The starting design was a nanobody of 121 residues directed against a winged helix-turn-helix domain-containing protein from Oscillospiraceae. All structures and binding effects described here were predicted by computation, and none is an experimental finding.

Target sequence: YLPDLLTFGAVTLNRSTYQLLYQGRDQALSGKEFQLLEMMMQAPGSIIPTERFITHLWGWDTNVDTSVVWVHISNLRKKIAALGAPLEIRFVRNAGYVLEDKA

Starting nanobody: QVQLQESGGGLVQAGGSLRLSCAASGTISSILIGGWYRQAPGKEREFVAAINSRGSTHYADSVKGRFTISRDNAKNTVYLQMNSLKPEDTAVYYCAVMAYDLDEGDDYDYWGQGTQVTVSS

Computed backbone of the complex, before any changes:
């Protein structure tokens, strides 16, 4: 049994292929980009603390800091923009990131 | 609006050095995080280096020990010193920052247009 698709607004994430889909266009995500977006799609409208991304993707015994999370977020933001998708990943100072539907 | 201007790319022989600069101008208050990426022909864009507002740095394994990211907050500029260059470092290098935009009243990502680095053997 595989509900391999996550949806948020008009955008679909294929969990089997790591493809982000919008209106017949797609963008392939890296493993880290996929994990970040998957986490946000599973917590719609909720701010996810940056430290939670670090722990989930890299574990707690790591030299990864907020800049590394941002590196993958920035790549993901560019891929969303390339799709023309009405999604925004908003940074909330001192809190984390939240996925918003801007349609 | 905030604009990024990259400079310092070019052609260099293997073993040489280049210093990339990425200057942010416009309605910027501060750079929170700065970073460099690169994209070789036929490959996906890959992370190279990042630096946060406190000066903490992170590097891709492929460049660790050879590349150094730094920042000058007074000039809103991020640098990448590239030493011991190899043909495999040939790529378009992109600067990206997350910075507070005074006109928008929030933090946003900004990307440069890219600068070519070519390392000949």
């Amino acid at each position: 049994y595989l509900p391999d698709l996550l949806t948020f607004g008009a955008v679909t994430l294929n969990r089997s292929t790591y493809q982000l889909l919008y209106q017949g266009r797609d963008q392939a995500l890296s493993g880290k980009e996929f994990q970040l977006l998957e986490m946000m799609m599973q917590a719609p409208g909720s701010i996810i603390p940056t430290e939670r991304f670090i722990t989930h993707l890299w574990g707690w015994d790591t030299n990864v800091d907020t800049s590394v999370v941002w590196v993958h977020i920035s790549n993901l933001r560019k891929k969303i923009a390339a799709l023309g998708a009405p999604l925004e990943i908003r940074f909330v100072r001192n809190a984390g990131y939240v996925l918003e539907d801007k349609a | 609006q905030v604009q990024l201007q990259e400079s310092g790319g070019g052609l260099v022989q293997a073993g040489g050095s280049l210093r990339l600069s990425c200057a942010a101008s416009g309605t910027i208050s501060s750079i929170l995080i700065g970073g460099w990426y690169r994209q070789a022909p036929g490959k996906e864009r890959e992370f190279v280096a990042a630096i946060n507002s406190r000066g903490s740095t992170h590097y891709a394994d492929s460049v660790k020990g050879r590349f150094t990211i730094s920042r000058d907050n007074a000039k809103n500029t991020v640098y990448l010193q590239m030493n011991s260059l190899k043909p495999e470092d040939t790529a378009v290098y992109y600067c990206a920052v997350m910075a507070y935009d005074l006109d928008e009243g929030d933090d946003y990502d900004y990307w440069g247009q890219g600068t070519q680095v070519t390392v000949s053997s």

Residues are numbered sequentially along each chain, without an antibody numbering scheme. The binder lay along a target helix running from about Thr66 to Lys79. Its Ile33, Ala96 and Met98 gathered around target Trp70, while Leu32, Met98 and Asp107 met Phe91 on a target strand. Binder framework residues Tyr37 and Phe47 covered target Val71, and Arg45 and Trp111 lay against target Lys78. In CDR2, Asn52 and Ser56 hydrogen-bonded to target Asp65. In CDR3, Asp107 and Asp109 formed salt bridges with target Arg93 and Arg77, respectively.

Each mutant was made from the best design then available, called the template, and compared with it.

## Mutant 1

With Gly35→Val and Met98→Phe, the complex was predicted to form far less readily. Gly35 in CDR1 had grazed target Trp70, and Met98 in CDR3 had rested against target Trp70 and Phe91. The mutant could not be placed reliably. Both changes added branched or rigid bulk near the same indole ring, so crowding was plausible, but neither could be blamed individually.

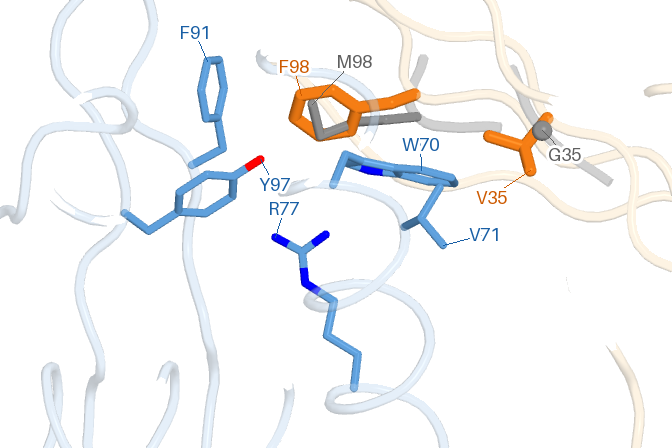
Gly35→Val and Met98→Phe near target Trp70, Val71 and Phe91, with old side chains in gray, new ones in orange and target residues in blue. In every panel, a dashed line is a polar contact in that particular model; the text follows the consensus of the predictions, so the two can differ.

## Mutant 2

When Ile33→Phe and Asn52→Gly were applied, modelled binding strengthened. Phe33 in CDR1 kept the isoleucine's contacts with target Ser67 and Trp70 and also reached Thr66. Gly52 in CDR2 gave up the hydrogen bond to target Asp65, and binder Asp109 no longer leaned on Trp70. The broad ring may have covered the start of the helix more fully, although the two changes were not separated. This mutant became the template.

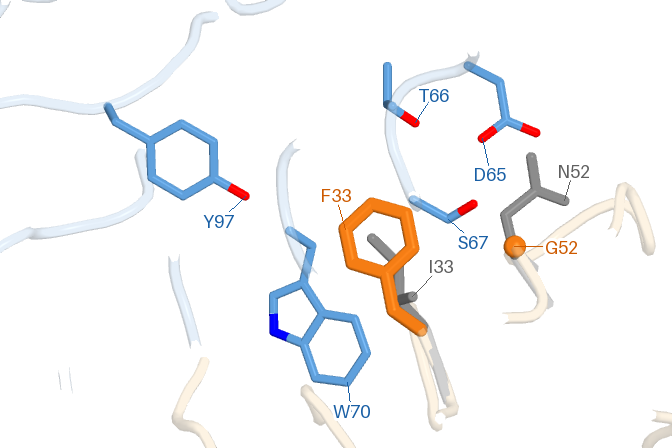
Ile33→Phe and Asn52→Gly beside target Asp65, Thr66, Ser67 and Trp70.

## Mutant 3

Carrying Ala96→Val, the binder was predicted to bind better than the template. This CDR3 position touched target Trp70 before and after, and valine's extra methyl groups probably filled the space beside the ring more snugly. Elsewhere, binder His58 gained contacts with target Val64 and Asp65, and binder Arg45 moved away from the like charge of target Lys78, though binder Tyr37 lost its hydrogen bond to target Ser74. Val96 was carried forward.

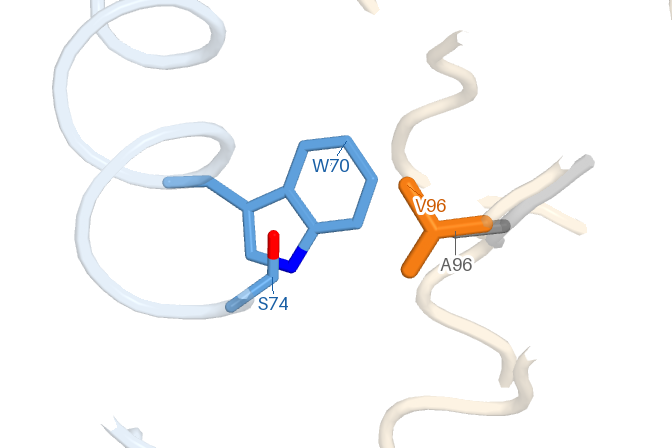
Ala96→Val with target Trp70 and Ser74.

## Mutant 4

The predicted effect of Leu32→Phe and Ala50→Met on binding was a large reduction. Phe32 in CDR1 added target Arg93 to its Phe91 contact, and Met50 in CDR2 spread from target Val71 to Ser67 and Trp70. Binder Arg54 also gained a salt bridge to target Asp65. However, the binder lost the contacts of Phe33 with Thr66 and Tyr37 with Val71, and its Arg45 lost a hydrogen bond to Asn75 and approached Lys78. The added bulk apparently displaced established contacts.

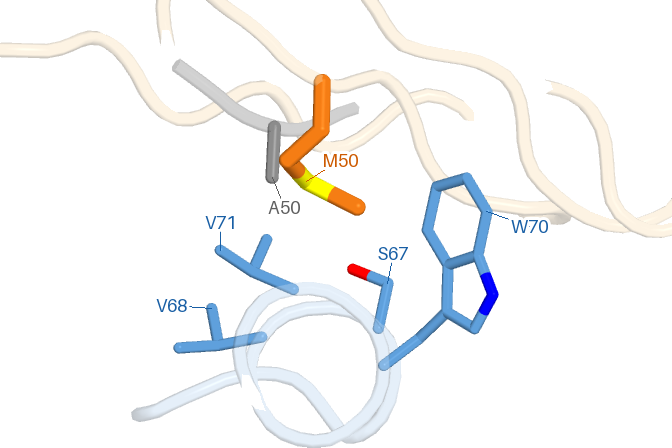
Ala50→Met among target Ser67, Val68, Trp70 and Val71.

## Mutant 5

The affinity prediction for Ile51→Asp was essentially flat. Both side chains at this CDR2 position only brushed target Ser67, which probably explained why so different a residue mattered so little. Binder Ala50 gained a contact with Ser67, while His58 lost one with target Asp65. The template kept isoleucine.

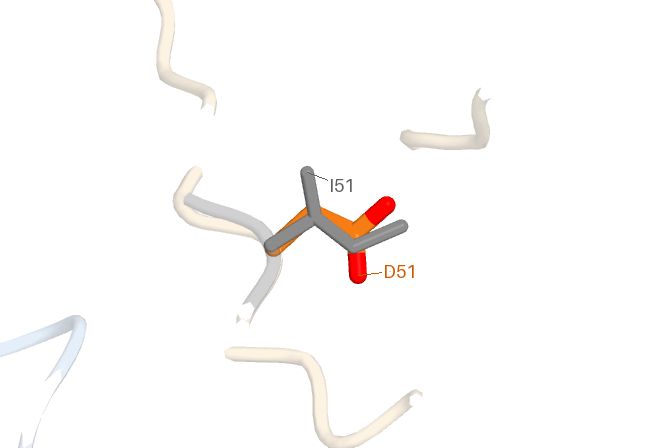
Ile51→Asp, with no target residue near enough to be drawn.

## Mutant 6

With Gly35→Ile and Asp106→Asn, the complex was expected to form much less readily, and no dependable binding arrangement emerged. Asp106 in CDR3 had only skimmed target Arg90 and Phe91, whereas Gly35 lay beside Trp70. A second poor result with a branched residue at position 35 suggested a lack of room, but the lost charge at 106 could also have contributed.

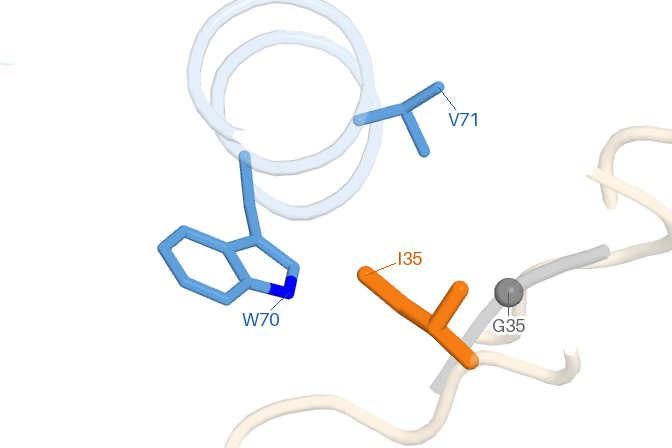
Gly35→Ile next to target Trp70 and Val71.

## Mutant 7

When Phe33→Val was applied, predicted binding weakened sharply and the binder's placement became uncertain. Phenylalanine had spanned target Thr66, Ser67 and Trp70. Valine was hydrophobic too, but probably too short to cover that surface.

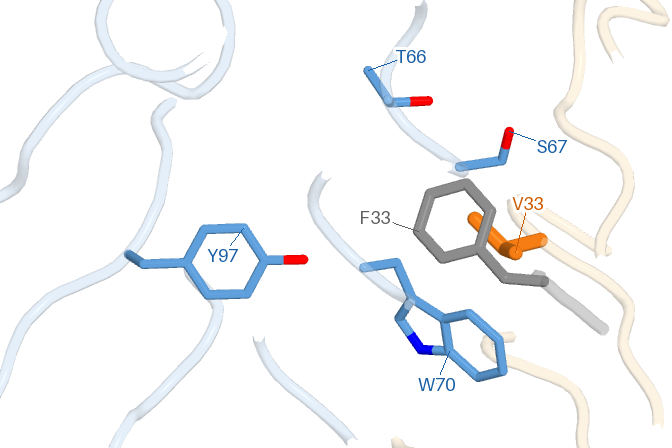
Phe33→Val facing target Thr66, Ser67 and Trp70.

## Mutant 8

Carrying Ser30→Asn and Gly35→Lys, the binder was predicted to bind far worse than the template. Ser30 in CDR1 had made only glancing contact with target Arg93. No reliable complex was obtained, but lysine at 35 would have brought a long, charged chain against the nonpolar Trp70 and Val71 of the target. This seemed the likelier cause, although the pairing left it unproven.

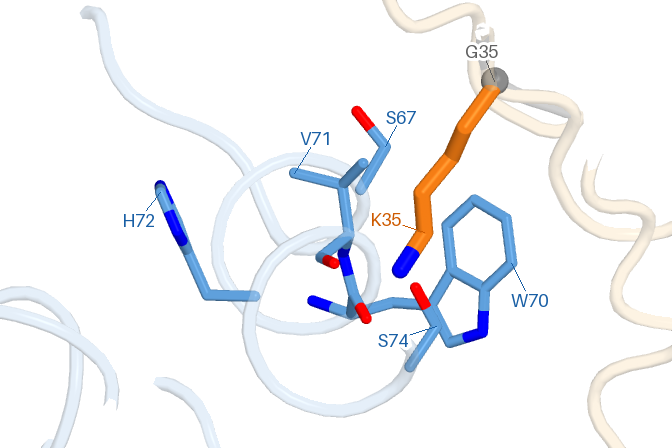
Gly35→Lys laid onto the template's pose, near target Ser67, Trp70, Val71 and Ser74.

## Mutant 9

The computed effect of Phe33→Trp was a large reduction in binding, with no well-defined complex. Aromatic character alone was therefore insufficient. The larger indole may not have fitted where the phenyl ring had lain against target Thr66, Ser67 and Trp70.

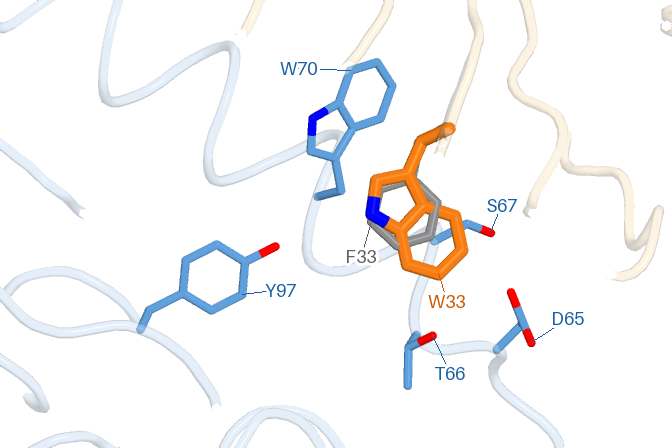
Phe33→Trp beside target Asp65, Thr66, Ser67 and Trp70.

## Mutant 10

The affinity prediction for Met98→Ile fell steeply, and the binder found no settled position. Methionine's flexible, unbranched chain had touched both target Trp70 and Phe91. Isoleucine, similar in volume but branched near the backbone, presumably could not follow the same path. A need for a slender chain would also fit the earlier mutant containing Phe98.

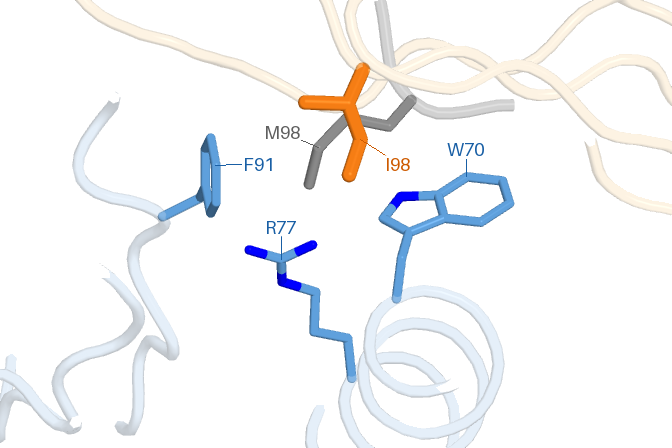
Met98→Ile with target Trp70, Arg77 and Phe91.

## Mutant 11

With Phe33→Thr, the complex was predicted to form far less readily, and its geometry was unresolved. A hydroxyl might in principle have paired with target Thr66 or Ser67. Yet threonine is about as short as valine, and it likely sacrificed the ring's broad contact with those residues and Trp70.

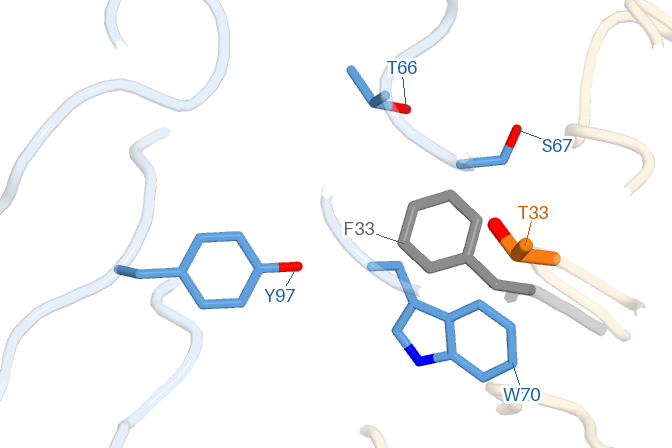
Phe33→Thr opposite target Thr66, Ser67 and Trp70.

## Mutant 12

When Ala50→Met was applied alone, modelled binding weakened greatly and no trustworthy complex remained. Alanine's methyl group had sat against target Val71, apparently with little room to spare. This change was thus enough to produce a loss like that of mutant 4, leaving the separate effect of Leu32→Phe unknown.

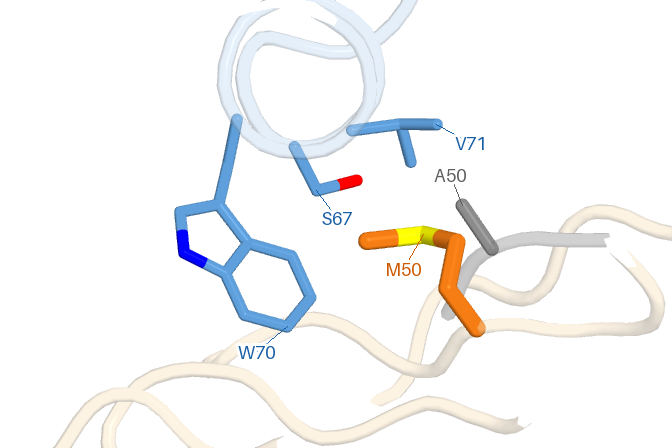
Ala50→Met against target Ser67, Trp70 and Val71.

## Mutant 13

Carrying Asp109→Glu, the binder was expected to bind much worse than the template. Glutamate kept the salt bridge to target Arg77 and the hydrogen bond to Trp70, and added a hydrogen bond to Ser74, but lay less closely against Arg77. Binder Tyr37 and Ala50 both lost contact with target Val71. Tyr37 took over from binder Arg45 in bonding to target Asn75, and Arg45 neared target Lys78. One extra methylene seemed to have preserved the charge pair by shifting the surrounding interface.

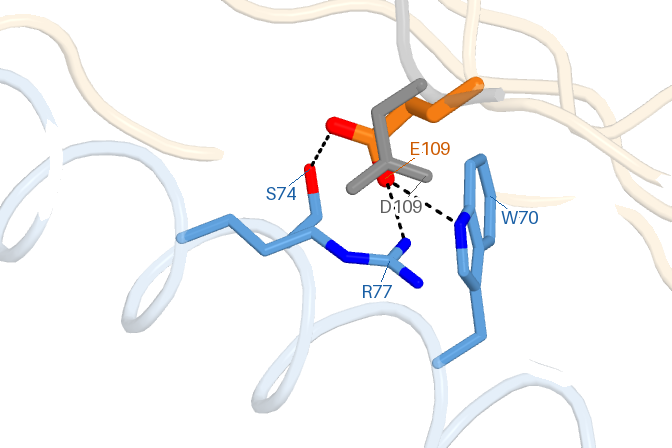
Asp109→Glu with target Trp70, Ser74 and Arg77.

## Mutant 14

The predicted effect of Ser56→Lys on binding was an improvement. Serine in CDR2 had hydrogen-bonded to target Asp65. Lysine stayed against Asp65 but reached farther along the target loop, touching Asn63 and hydrogen-bonding to its backbone. That reach probably helped, and a positive charge may have suited the acidic neighbor, although no salt bridge appeared. Binder Asp107 lost some close contact with target Arg93. This mutant became the template.

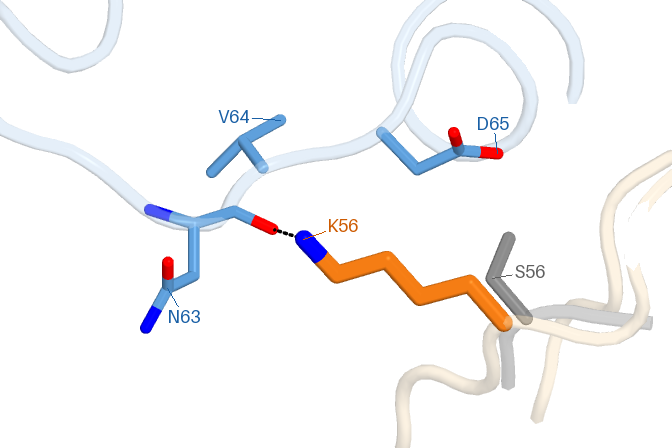
Ser56→Lys along target Asn63, Val64 and Asp65.

## Mutant 15

The affinity prediction for Phe33→Leu dropped markedly, and the binder could not be positioned with confidence. Leucine offered hydrophobic bulk but no flat face for target Thr66, Ser67 and Trp70, suggesting that shape mattered. The original isoleucine had supported a complex, but in a design that still had Asn52 and lacked the later changes.

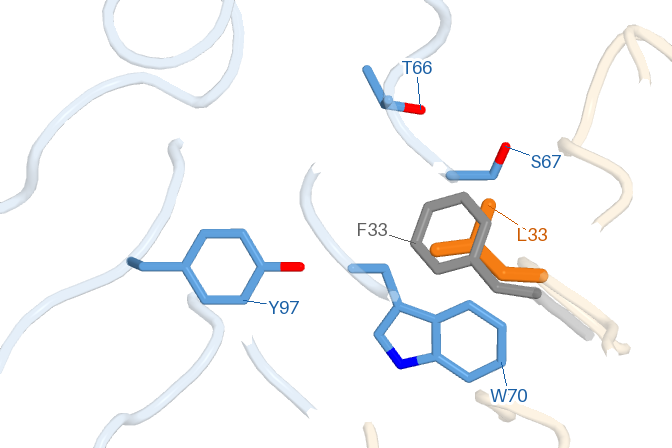
Phe33→Leu near target Thr66, Ser67 and Trp70.

## Mutant 16

With Asp109→Arg, the complex was predicted to form much less readily, and no convincing arrangement was found. Aspartate had accepted a hydrogen bond from target Trp70, touched Ser74 and paired with Arg77. Arginine would have set a longer, positive side chain against that positive partner. Together with the glutamate result, this suggested a need for both negative charge and short reach.

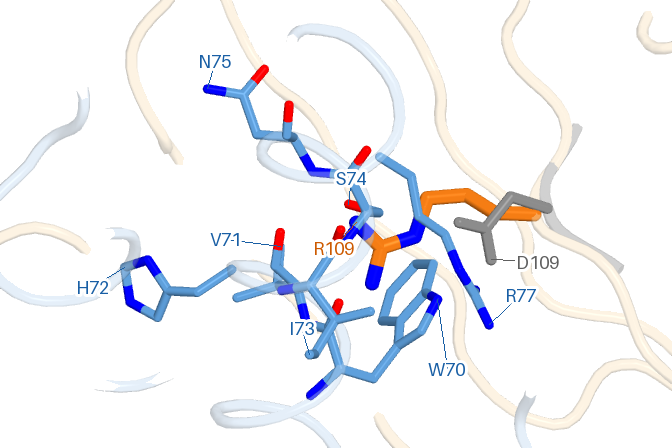
Asp109→Arg laid onto the template's pose, near target Trp70, Ser74 and Arg77.

## Mutant 17

When Asp106→Leu was applied, predicted binding remained about the same. Neither residue at this CDR3 position made a persistent contact with the target, and the template kept aspartate. The tolerance for losing this charge pointed toward Gly35→Ile as the more likely liability in mutant 6.

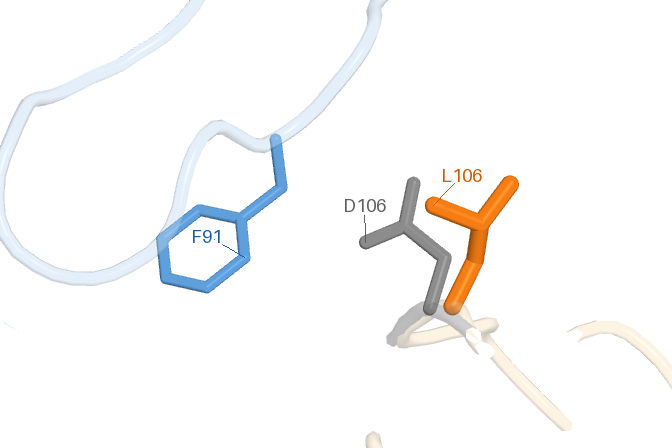
Asp106→Leu with target Phe91.

## Mutant 18

Carrying Val96→Arg, the binder was predicted to bind far worse than the template, with no reliable placement. Valine had made a compact nonpolar contact with target Trp70. Arginine probably overfilled a space that accommodated alanine or valine, and would have brought positive charge near target Arg77.

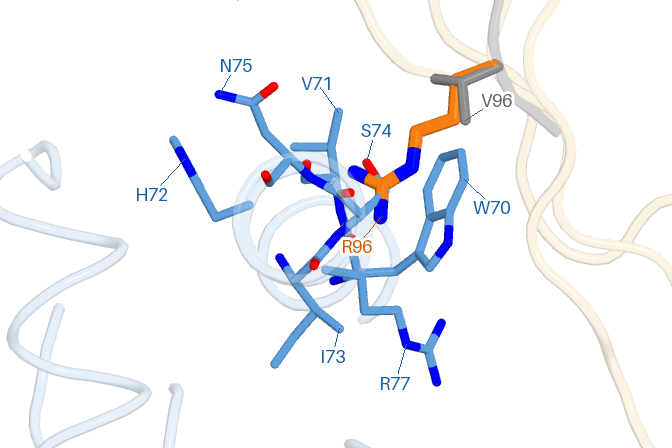
Val96→Arg laid onto the template's pose, near target Trp70, Ser74 and Arg77.

## Mutant 19

The modelled effect of Gly52→Pro on binding was a reduction. Glycine had only lightly touched target Asp65 and Ser67. Proline pressed on Ser67, but binder Lys56 lost its contact with Asp65, and binder Trp111 lost one with target Asn75. The rigid ring may have constrained CDR2 and altered how the binder sat. Glycine was retained.

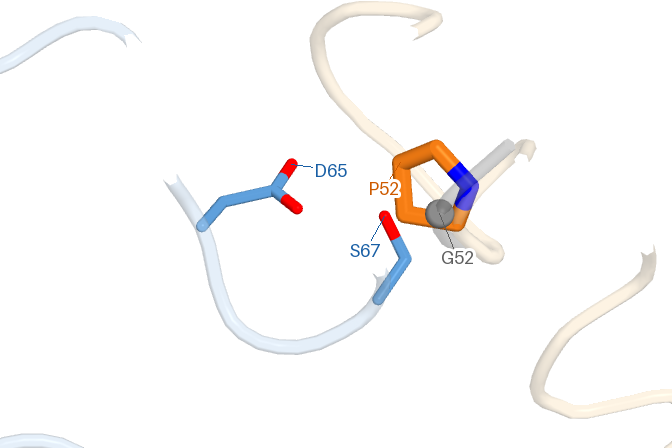
Gly52→Pro beside target Asp65 and Ser67.

## The final design

The best design was mutant 14, which combined Ile33→Phe, Asn52→Gly, Ala96→Val and Ser56→Lys. It was predicted to bind far better than the starting nanobody, with a confidently modelled interface.

Final sequence: QVQLQESGGGLVQAGGSLRLSCAASGTISSILFGGWYRQAPGKEREFVAAIGSRGKTHYADSVKGRFTISRDNAKNTVYLQMNSLKPEDTAVYYCVVMAYDLDEGDDYDYWGQGTQVTVSS

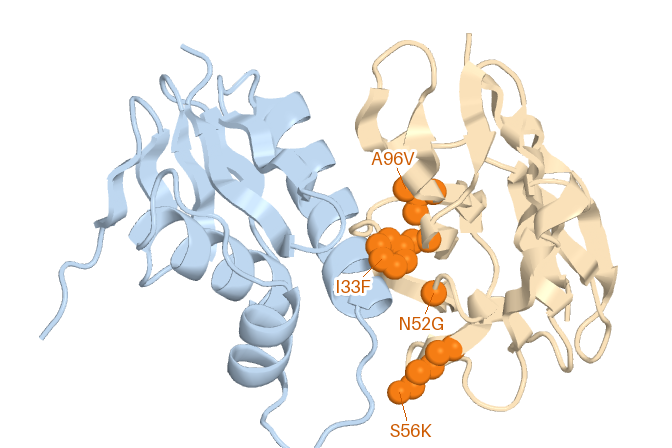
The final complex, with the target in pale blue, the binder in pale orange and the side chains that differ from the start as orange spheres.

Against this target, the predictions favored a closely fitted nonpolar surface around Trp70. On the binder, that meant a phenyl ring at 33, a compact valine at 96 and a flexible methionine at 98, which shared target Phe91 with Leu32. Binder Ala50, Tyr37 and Phe47 covered target Val71. Small residues were preferred at 50 and apparently at 35, although Gly35 was never changed alone.

Around this core, the predictions favored a short acid at binder position 109 for target Trp70 and Arg77, a long lysine at 56 for the Asn63–Asp65 loop, and glycine over proline at 52. Binder His58 also held that loop, Asp107 paired with target Arg93, and Arg45 and Trp111 met the helix around Asn75 and Lys78, though none of these was varied. Binder positions 51 and 106 tolerated very different side chains.

The changes to avoid, according to the predictions, were added bulk at 50 and probably 35, smaller or larger substitutes for Phe33, branching at 98, arginine at 96 or 109, and even a slightly longer acid at 109. New contacts offered little when they came at the expense of the fit along the target helix.